Researcher: The target is a YdhG-like domain-containing protein from Rhodobacterales: MPRAGDLESFFSDPRWGAEKRALRAVLAGTPLVEALKWGQACYGYEGSNVAIIGGFSDGCRLAFFKGTLIDDPEGALILTGPNSRASKYFSFQDVAEIEARAGQITDYVTRAIAVETSGARVQFAKDDLDYPEELTAQLEADEAFRAAFEALTPGRRRGYLLHFGGAKQAATRTARIDRHAPRILQGKGMQDR

The starting nanobody, numbered sequentially, is: QVQLVESGGGLVQAGGSLRLSCAASGRTLGNAKLGWFRQAPGKEREFVAVVMEFLDMLDYAHSVKGRFTISRDNAKNTVYLQMNSLKPEDTAVYYCAVKEYYGDDEFELYWGQGTQVTVSS

Co-folded model of the target and the binder:
């Protein structure tokens, strides 16, 4: 049977609770909307996930889902993992650091919201794989589908891109996208069972 | 139902390497955190490594950082733990774990049966 998580447990973390609450206080001054997602405090704007708080062995983090699109000439954001092409984060060691960097945090939230309002998307158009027009149209028209497709791993996205783009006719590409949309919304790749 | 089966454990000399695998069967996992834990005799189960699949956010216990690497193969529905520079202190039963989320606020936690890793001095 599924178990329920809750925000109070997340913010009462014995290791990072104070830091998590300090981040919460900073984010409360922004237009972002707090919700529990994946067992963590997740912050949204107009139906899109923008940022998420997490406790890690080496720090308390504030991660931005579209971090690679945030204007960051300072180089302040860190890429989440070696295979990440979208998300980046700030890492913090204590409450004092979070309080000292509150202006930076709110400034980057403002930049992240600007990314959302611009309609910009993370593109993984590698040198060898383009997004078909029909996929781009679906991503623009359907926010839930866009979020789900963008949340897929690069390998899962590549599988779909090969399949959709393999069709010569636009109607066939549309049909393939429509057929696989339920699987994409579930976070599944082409060859997942 | 999701079943997790670990493999790759065994006896190895200090300084050696092992690669653990965790195969998930039954169905494709949705949004999940995939991880490894271990339990030495007489000790509590402890965190080793985790990856949050959709954000590629990785974390490691301090004791294994730099020596162990978690990775996954989505096509095979498998998560790996590459363990290098093994020490006798790494001797434990290693468990694969998956925390799968349903919607925004509900989850199910799955554990494997465990695989023994023994590092001799």
């Amino acid at each position: 049977m599924p178990r329920a998580g809750d925000l109070e447990s997340f913010f009462s973390d014995p290791r990072w609770g104070a830091e998590k609450r300090a981040l919460r206080a900073v984010l409360a001054g922004t237009p972002l909307v707090e919700a529990l997602k994946w067992g963590q405090a997740c912050y949204g704007y107009e139906g899109s996930n923008v940022a998420i708080i997490g406790g890690f062995s080496d720090g308390c983090r504030l991660a931005f889902f579209k971090g690679t699109l945030i204007d960051d000439p300072e180089g302040a954001l860190i890429l989440t993992g070696p295979n990440s092409r979208a998300s980046k984060y700030f890492s913090f060691q204590d409450v004092a650091e979070i309080e000292a960097r509150a202006g930076q945090i709110t400034d980057y939230v403002t930049r992240a919201i600007a990314v959302e309002t611009s309609g910009a998307r993370v593109q993984f158009a590698k040198d060898d794989l383009d997004y078909p027009e029909e996929l781009t149209a679906q991503l623009e028209a359907d926010e839930a589908f866009r979020a789900a497709f963008e949340a897929l791993t690069p390998g899962r996205r590549r599988g779909y891109l090969l399949h959709f783009g393999g069709a010569k006719q636009a109607a066939t590409r549309t049909a393939r996208i429509d057929r696989h949309a339920p699987r994409i919304l579930q976070g599944k790749g082409m060859q997942d069972r | 139902q999701v079943q997790l089966v670990e493999s790759g454990g065994g006896l190895v000399q200090a300084g050696g390497s092992l690669r653990l695998s965790c195969a998930a069967s039954g169905r494709t996992l949705g949004n999940a955190k995939l991880g490894w834990f271990r339990q030495a005799p007489g000790k509590e189960r402890e965190f080793v490594a985790v990856v949050m699949e959709f954000l590629d956010m990785l974390d490691y216990a301090h004791s294994v950082k730099g020596r162990f690497t978690i990775s996954r193969d989505n096509a095979k529905n498998t998560v790996y733990l590459q363990m290098n520079s093994l020490k006798p202190e790494d001797t434990a039963v290693y468990y694969c774990a998956v925390k799968e989320y349903y919607g925004d606020d509900e989850f199910e936690l799955y554990w494997g049966q465990g695989t023994q890793v023994t590092v001799s001095s």

Modeller: Every structure and binding effect here is computed rather than measured.

Researcher: What does E53T in the binder's CDR2 do?

Modeller: It is expected to enhance affinity. The glutamate has no stable partner, while threonine grazes target E143 and R146. Removing a negative charge near E143 may help, though the pose also moves and binder N31 gains a hydrogen bond to target W38. This design becomes the parent sequence.

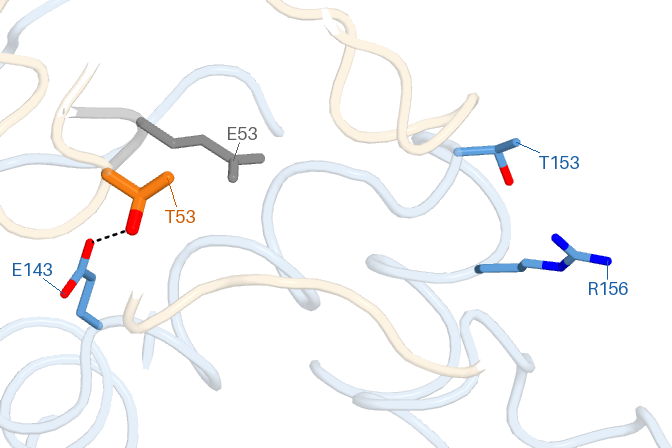
E53T, old side chain gray and new orange, with target E143, T153 and R156 in blue. The close-ups each come from a single predicted structure, whose polar contacts are dashed; the text goes by what most predictions agree on, which may be fewer bonds.

Researcher: And K33Y in CDR1?

Modeller: Predicted affinity is about the same. Tyrosine keeps lysine's hydrogen bonds to target Q40 and the W38 backbone and adds packing against M1, P2 and W38, but binder N31 loses its bond. The parent sequence stays.

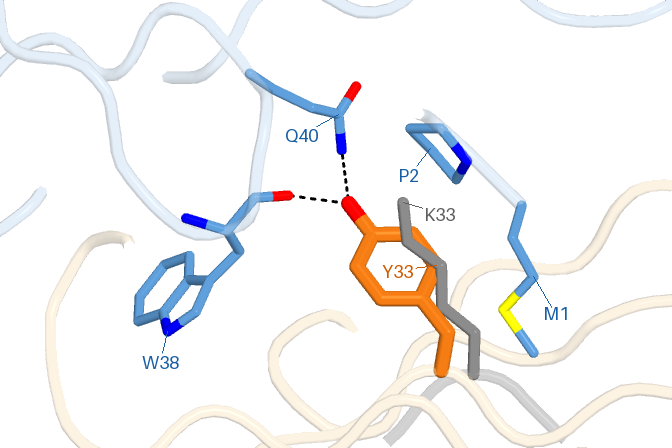
K33Y with target M1, P2, W38 and Q40.

Researcher: What about D56S in CDR2 with E106Q in CDR3?

Modeller: The pair is expected to make little difference and is dropped. Serine gives up aspartate's hydrogen bond to the target's S84 backbone, while glutamine rests against target P2 just as glutamate does.

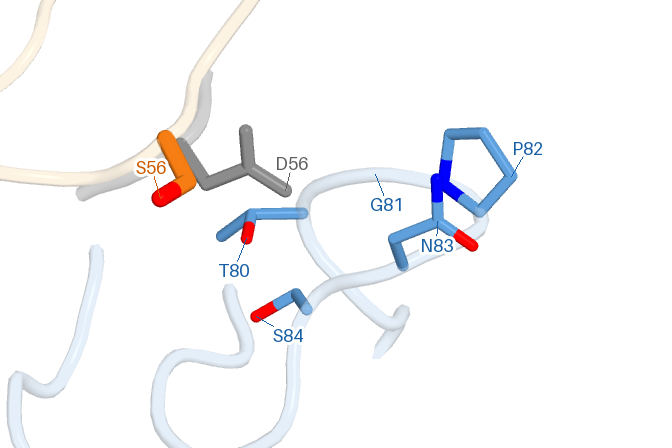
D56S beside the target loop from T80 to S84.

Researcher: G30S in CDR1 with D104Y in CDR3?

Modeller: Predicted affinity holds level, so neither is kept. Tyrosine turns light contact with target K37 and W38 into packing and hydrogen-bonds to N49 and the W38 backbone. Serine finds no lasting partner, and packing lost elsewhere may cancel the gains.

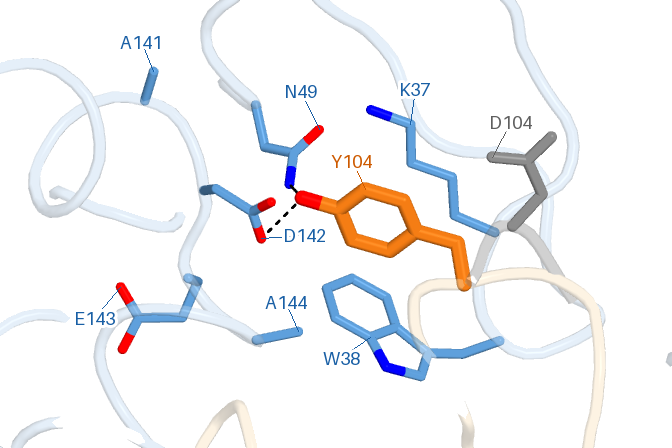
D104Y with target K37, W38 and N49, the old binder overlaid on the new pose.

Researcher: How does F107Y in CDR3 fare?

Modeller: It is expected to bind about as well and is set aside. Both rings lie against target R3; tyrosine adds contact with A4 but loses the backbone hydrogen bond to R3.

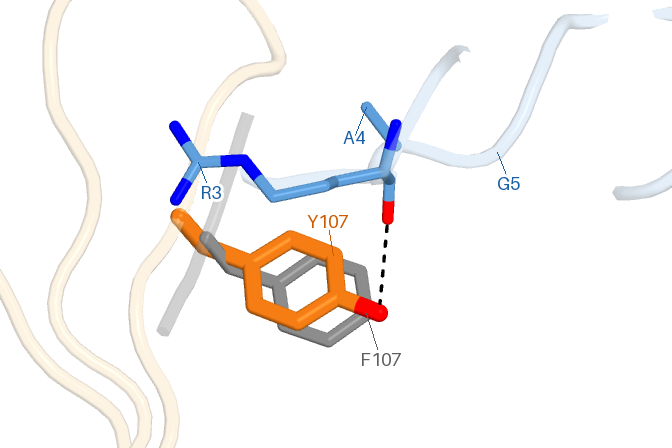
F107Y with target R3, A4 and G5.

Researcher: What about F54I in CDR2 with D105G in CDR3?

Modeller: Predicted affinity is lower, so the parent sequence stands. Isoleucine still meets target W38 but loses phenylalanine's contacts with E143 and R146. Glycine trades contacts with target L36 and G39 for a backbone bond to G5, and binder K33 loses its hydrogen bonds. Neither swap can be blamed alone.

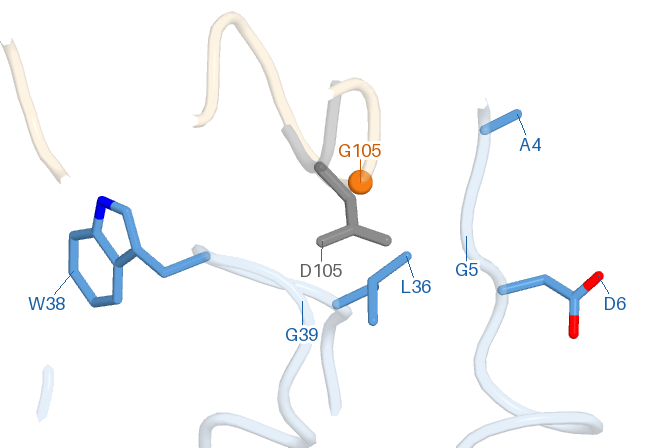
D105G with target G5, L36, W38 and G39.

Researcher: And M57W in CDR2?

Modeller: This swap is expected to hurt and is dropped. Methionine nestles against F56, R61, T80 and Y89, mostly on the target's strands. Tryptophan keeps these and adds I52 and A63, while binder L55 loses target I52. The bulky ring may crowd its neighbor.

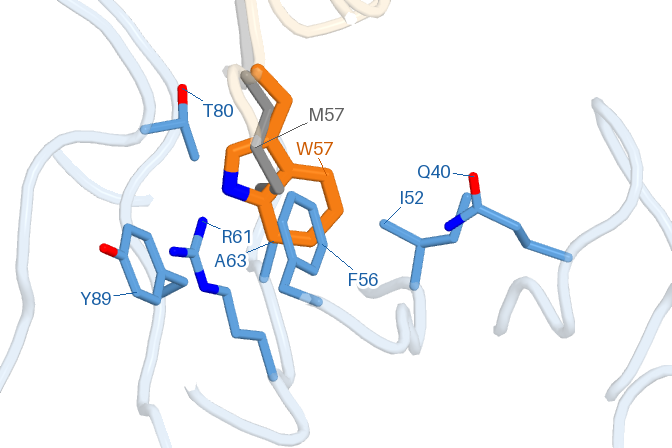
M57W with target I52, F56, R61, A63, T80 and Y89.

Researcher: What does F54N do?

Modeller: The modelled interface deteriorates sharply, so phenylalanine stays. Its ring lies against target W38, which asparagine only brushes, and the contacts with target E143 and R146 disappear. A small polar side chain probably covers the tryptophan poorly.

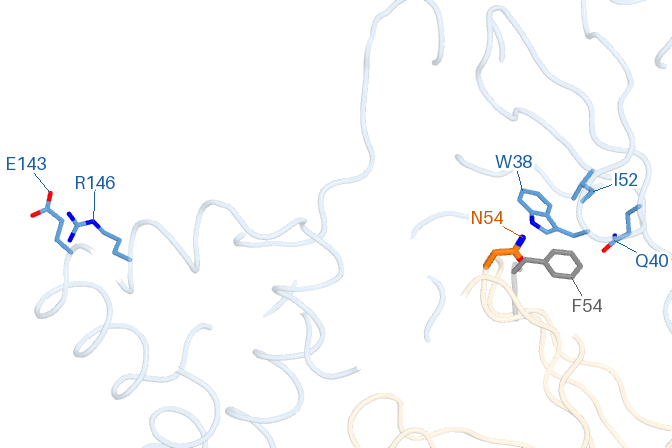
F54N with target W38, Q40, E143 and R146.

Researcher: What about F54Y and L55Y together in CDR2?

Modeller: This design is expected to be a stronger binder and becomes the parent sequence. Both tyrosines hydrogen-bond to target Q40, which loses its bond to binder K33. Binder Y54 stays against target W38, while Y55 keeps leucine's contacts with target I52 and F65 and adds A63. Tyrosine seems to suit a hydrophobic patch with a polar glutamine beside it, though the swaps share the credit.

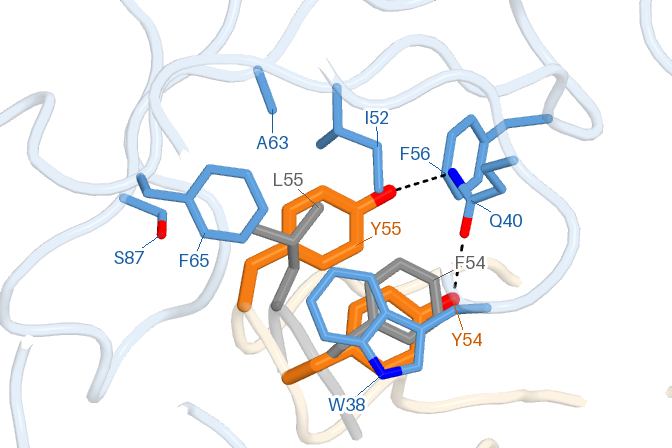
F54Y and L55Y with target W38, Q40, I52, A63 and F65.

Researcher: And Y55F?

Modeller: Predicted affinity is far lower, so tyrosine stays. Phenylalanine still contacts target I52, A63 and F65, but the hydrogen bonds to Q40 and T80 vanish and the binder repositions. Only a hydroxyl is removed, which suggests that its bond to Q40 anchors the loop.

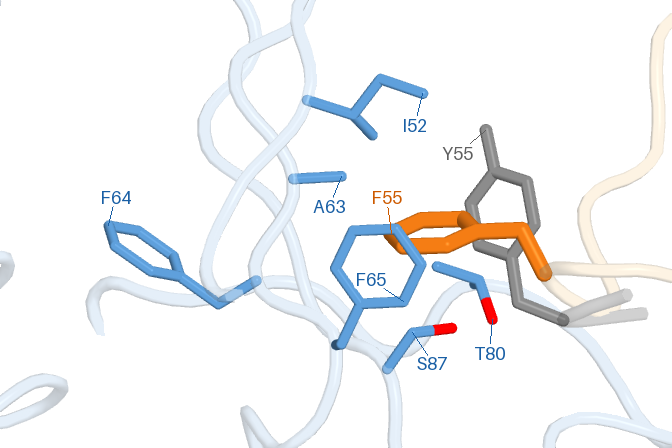
Y55F with target I52, A63, F65 and S87, the old binder overlaid on the new pose.

Researcher: R27S with N31D, both in CDR1?

Modeller: Expected affinity hardly moves, and neither is kept. Serine skims target Q191, where arginine has no regular contact. Aspartate retains the hydrogen bond to target W38 and also reaches T153. The added contacts do not explain the flat result.

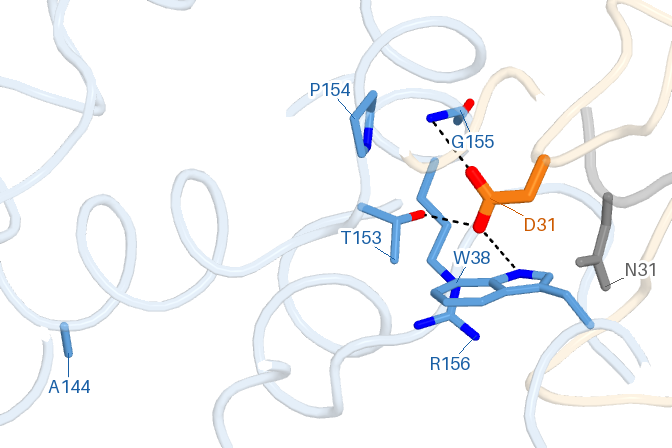
N31D with target W38, A144 and T153.

Researcher: How about Y54W?

Modeller: It is expected to be a comparable binder, leaving the parent sequence unchanged. Like tyrosine, tryptophan sits against target W38 and hydrogen-bonds to Q40, so either ring with a hydrogen-bond donor appears to serve.

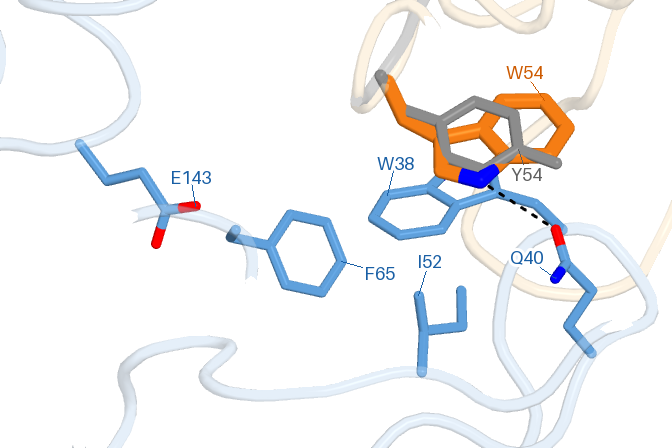
Y54W with target W38, Q40, I52 and F65.

Researcher: And Y54Q with Y55I?

Modeller: Together they are expected to reduce affinity and are dropped. Glutamine still touches target W38, and isoleucine meets A63 and F65, but neither bonds to Q40, and position 55 loses target I52 and T80. Binder K33 regains its bond to Q40, apparently without making up the loss.

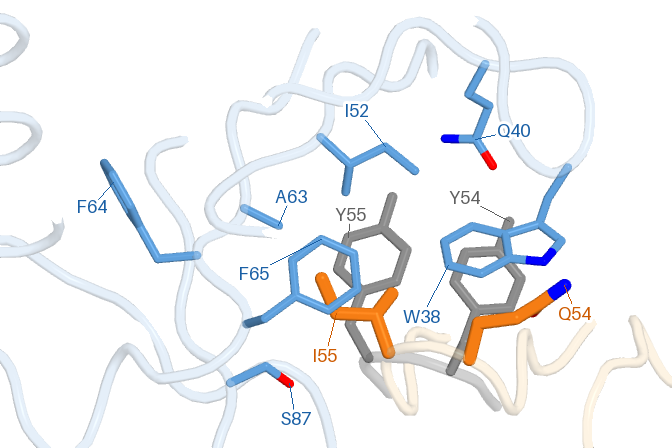
Y54Q and Y55I with target W38, Q40, I52, A63 and F65.

Researcher: What does Y54S do?

Modeller: The design is expected to be a weaker binder, so tyrosine remains. Serine contacts target W38 but lacks the bond to Q40, and probably offers too little surface. Binder N31 also loses its hydrogen bond, but that happens without penalty in Y54W.

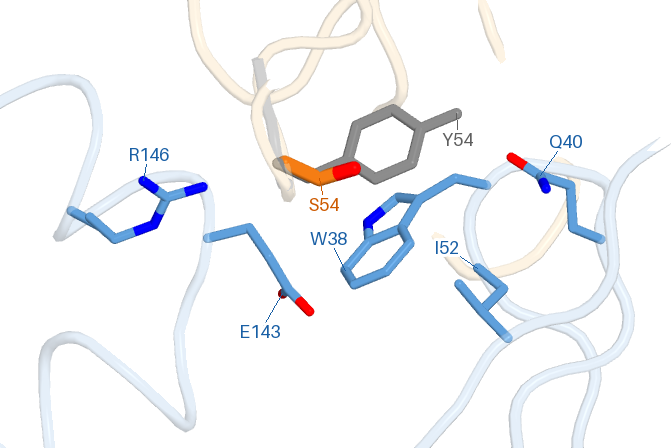
Y54S with target W38, Q40 and I52.

Researcher: What about N31D with E106P?

Modeller: Predicted affinity is essentially unchanged, and neither is adopted. Aspartate preserves the hydrogen bond to target W38 and adds packing there. Proline lightly touches target P2, R3 and A4, where glutamate has no persistent partner.

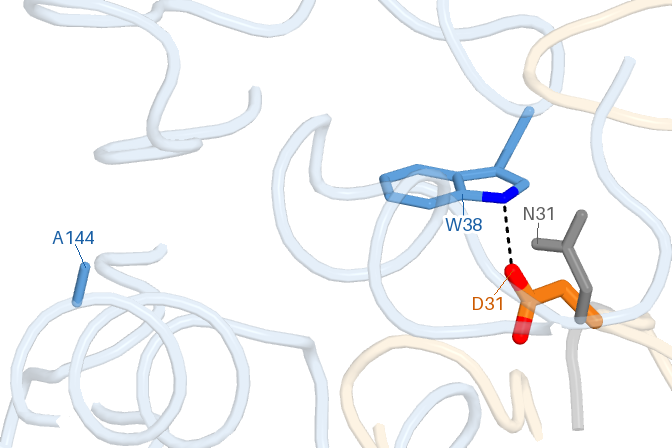
N31D with target W38 and A144.

Researcher: Which design is best overall?

Modeller: The one carrying E53T, F54Y and L55Y, with a confidently modelled interface and far higher predicted affinity than the start: QVQLVESGGGLVQAGGSLRLSCAASGRTLGNAKLGWFRQAPGKEREFVAVVMTYYDMLDYAHSVKGRFTISRDNAKNTVYLQMNSLKPEDTAVYYCAVKEYYGDDEFELYWGQGTQVTVSS

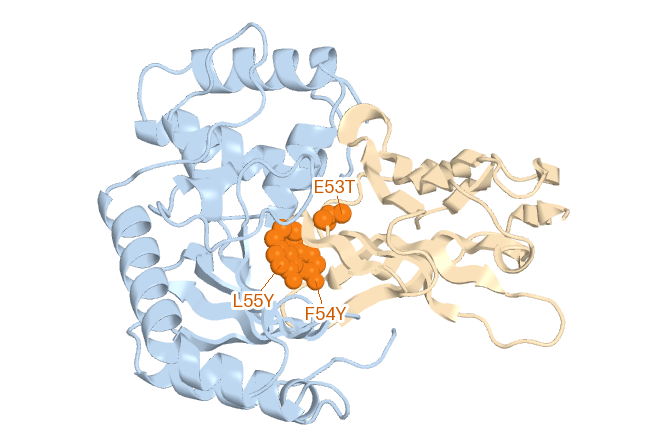
The final complex, target pale blue and binder pale orange, with E53T, F54Y and L55Y as orange spheres.

Researcher: What does this target want from a binder?

Modeller: The predictions favor an interface centered on CDR2, with aromatic side chains that also hydrogen-bond to target Q40. That means tyrosine at binder position 55, over target I52, A63 and F65, and tyrosine or tryptophan at 54, against target W38. They prefer threonine to glutamate at 53, and methionine to tryptophan at 57. Around this core, binder N31, K33 and Y101 hold target W38, while binder D59, Y60, H62 and K65 engage the target's loop at S57 and D58.

The changes to avoid are removing the hydroxyl at 55, losing the ring at 54 and putting a bulky ring at 57. The swaps tried only in CDR1 and CDR3 bring no predicted gain, even when they add contacts.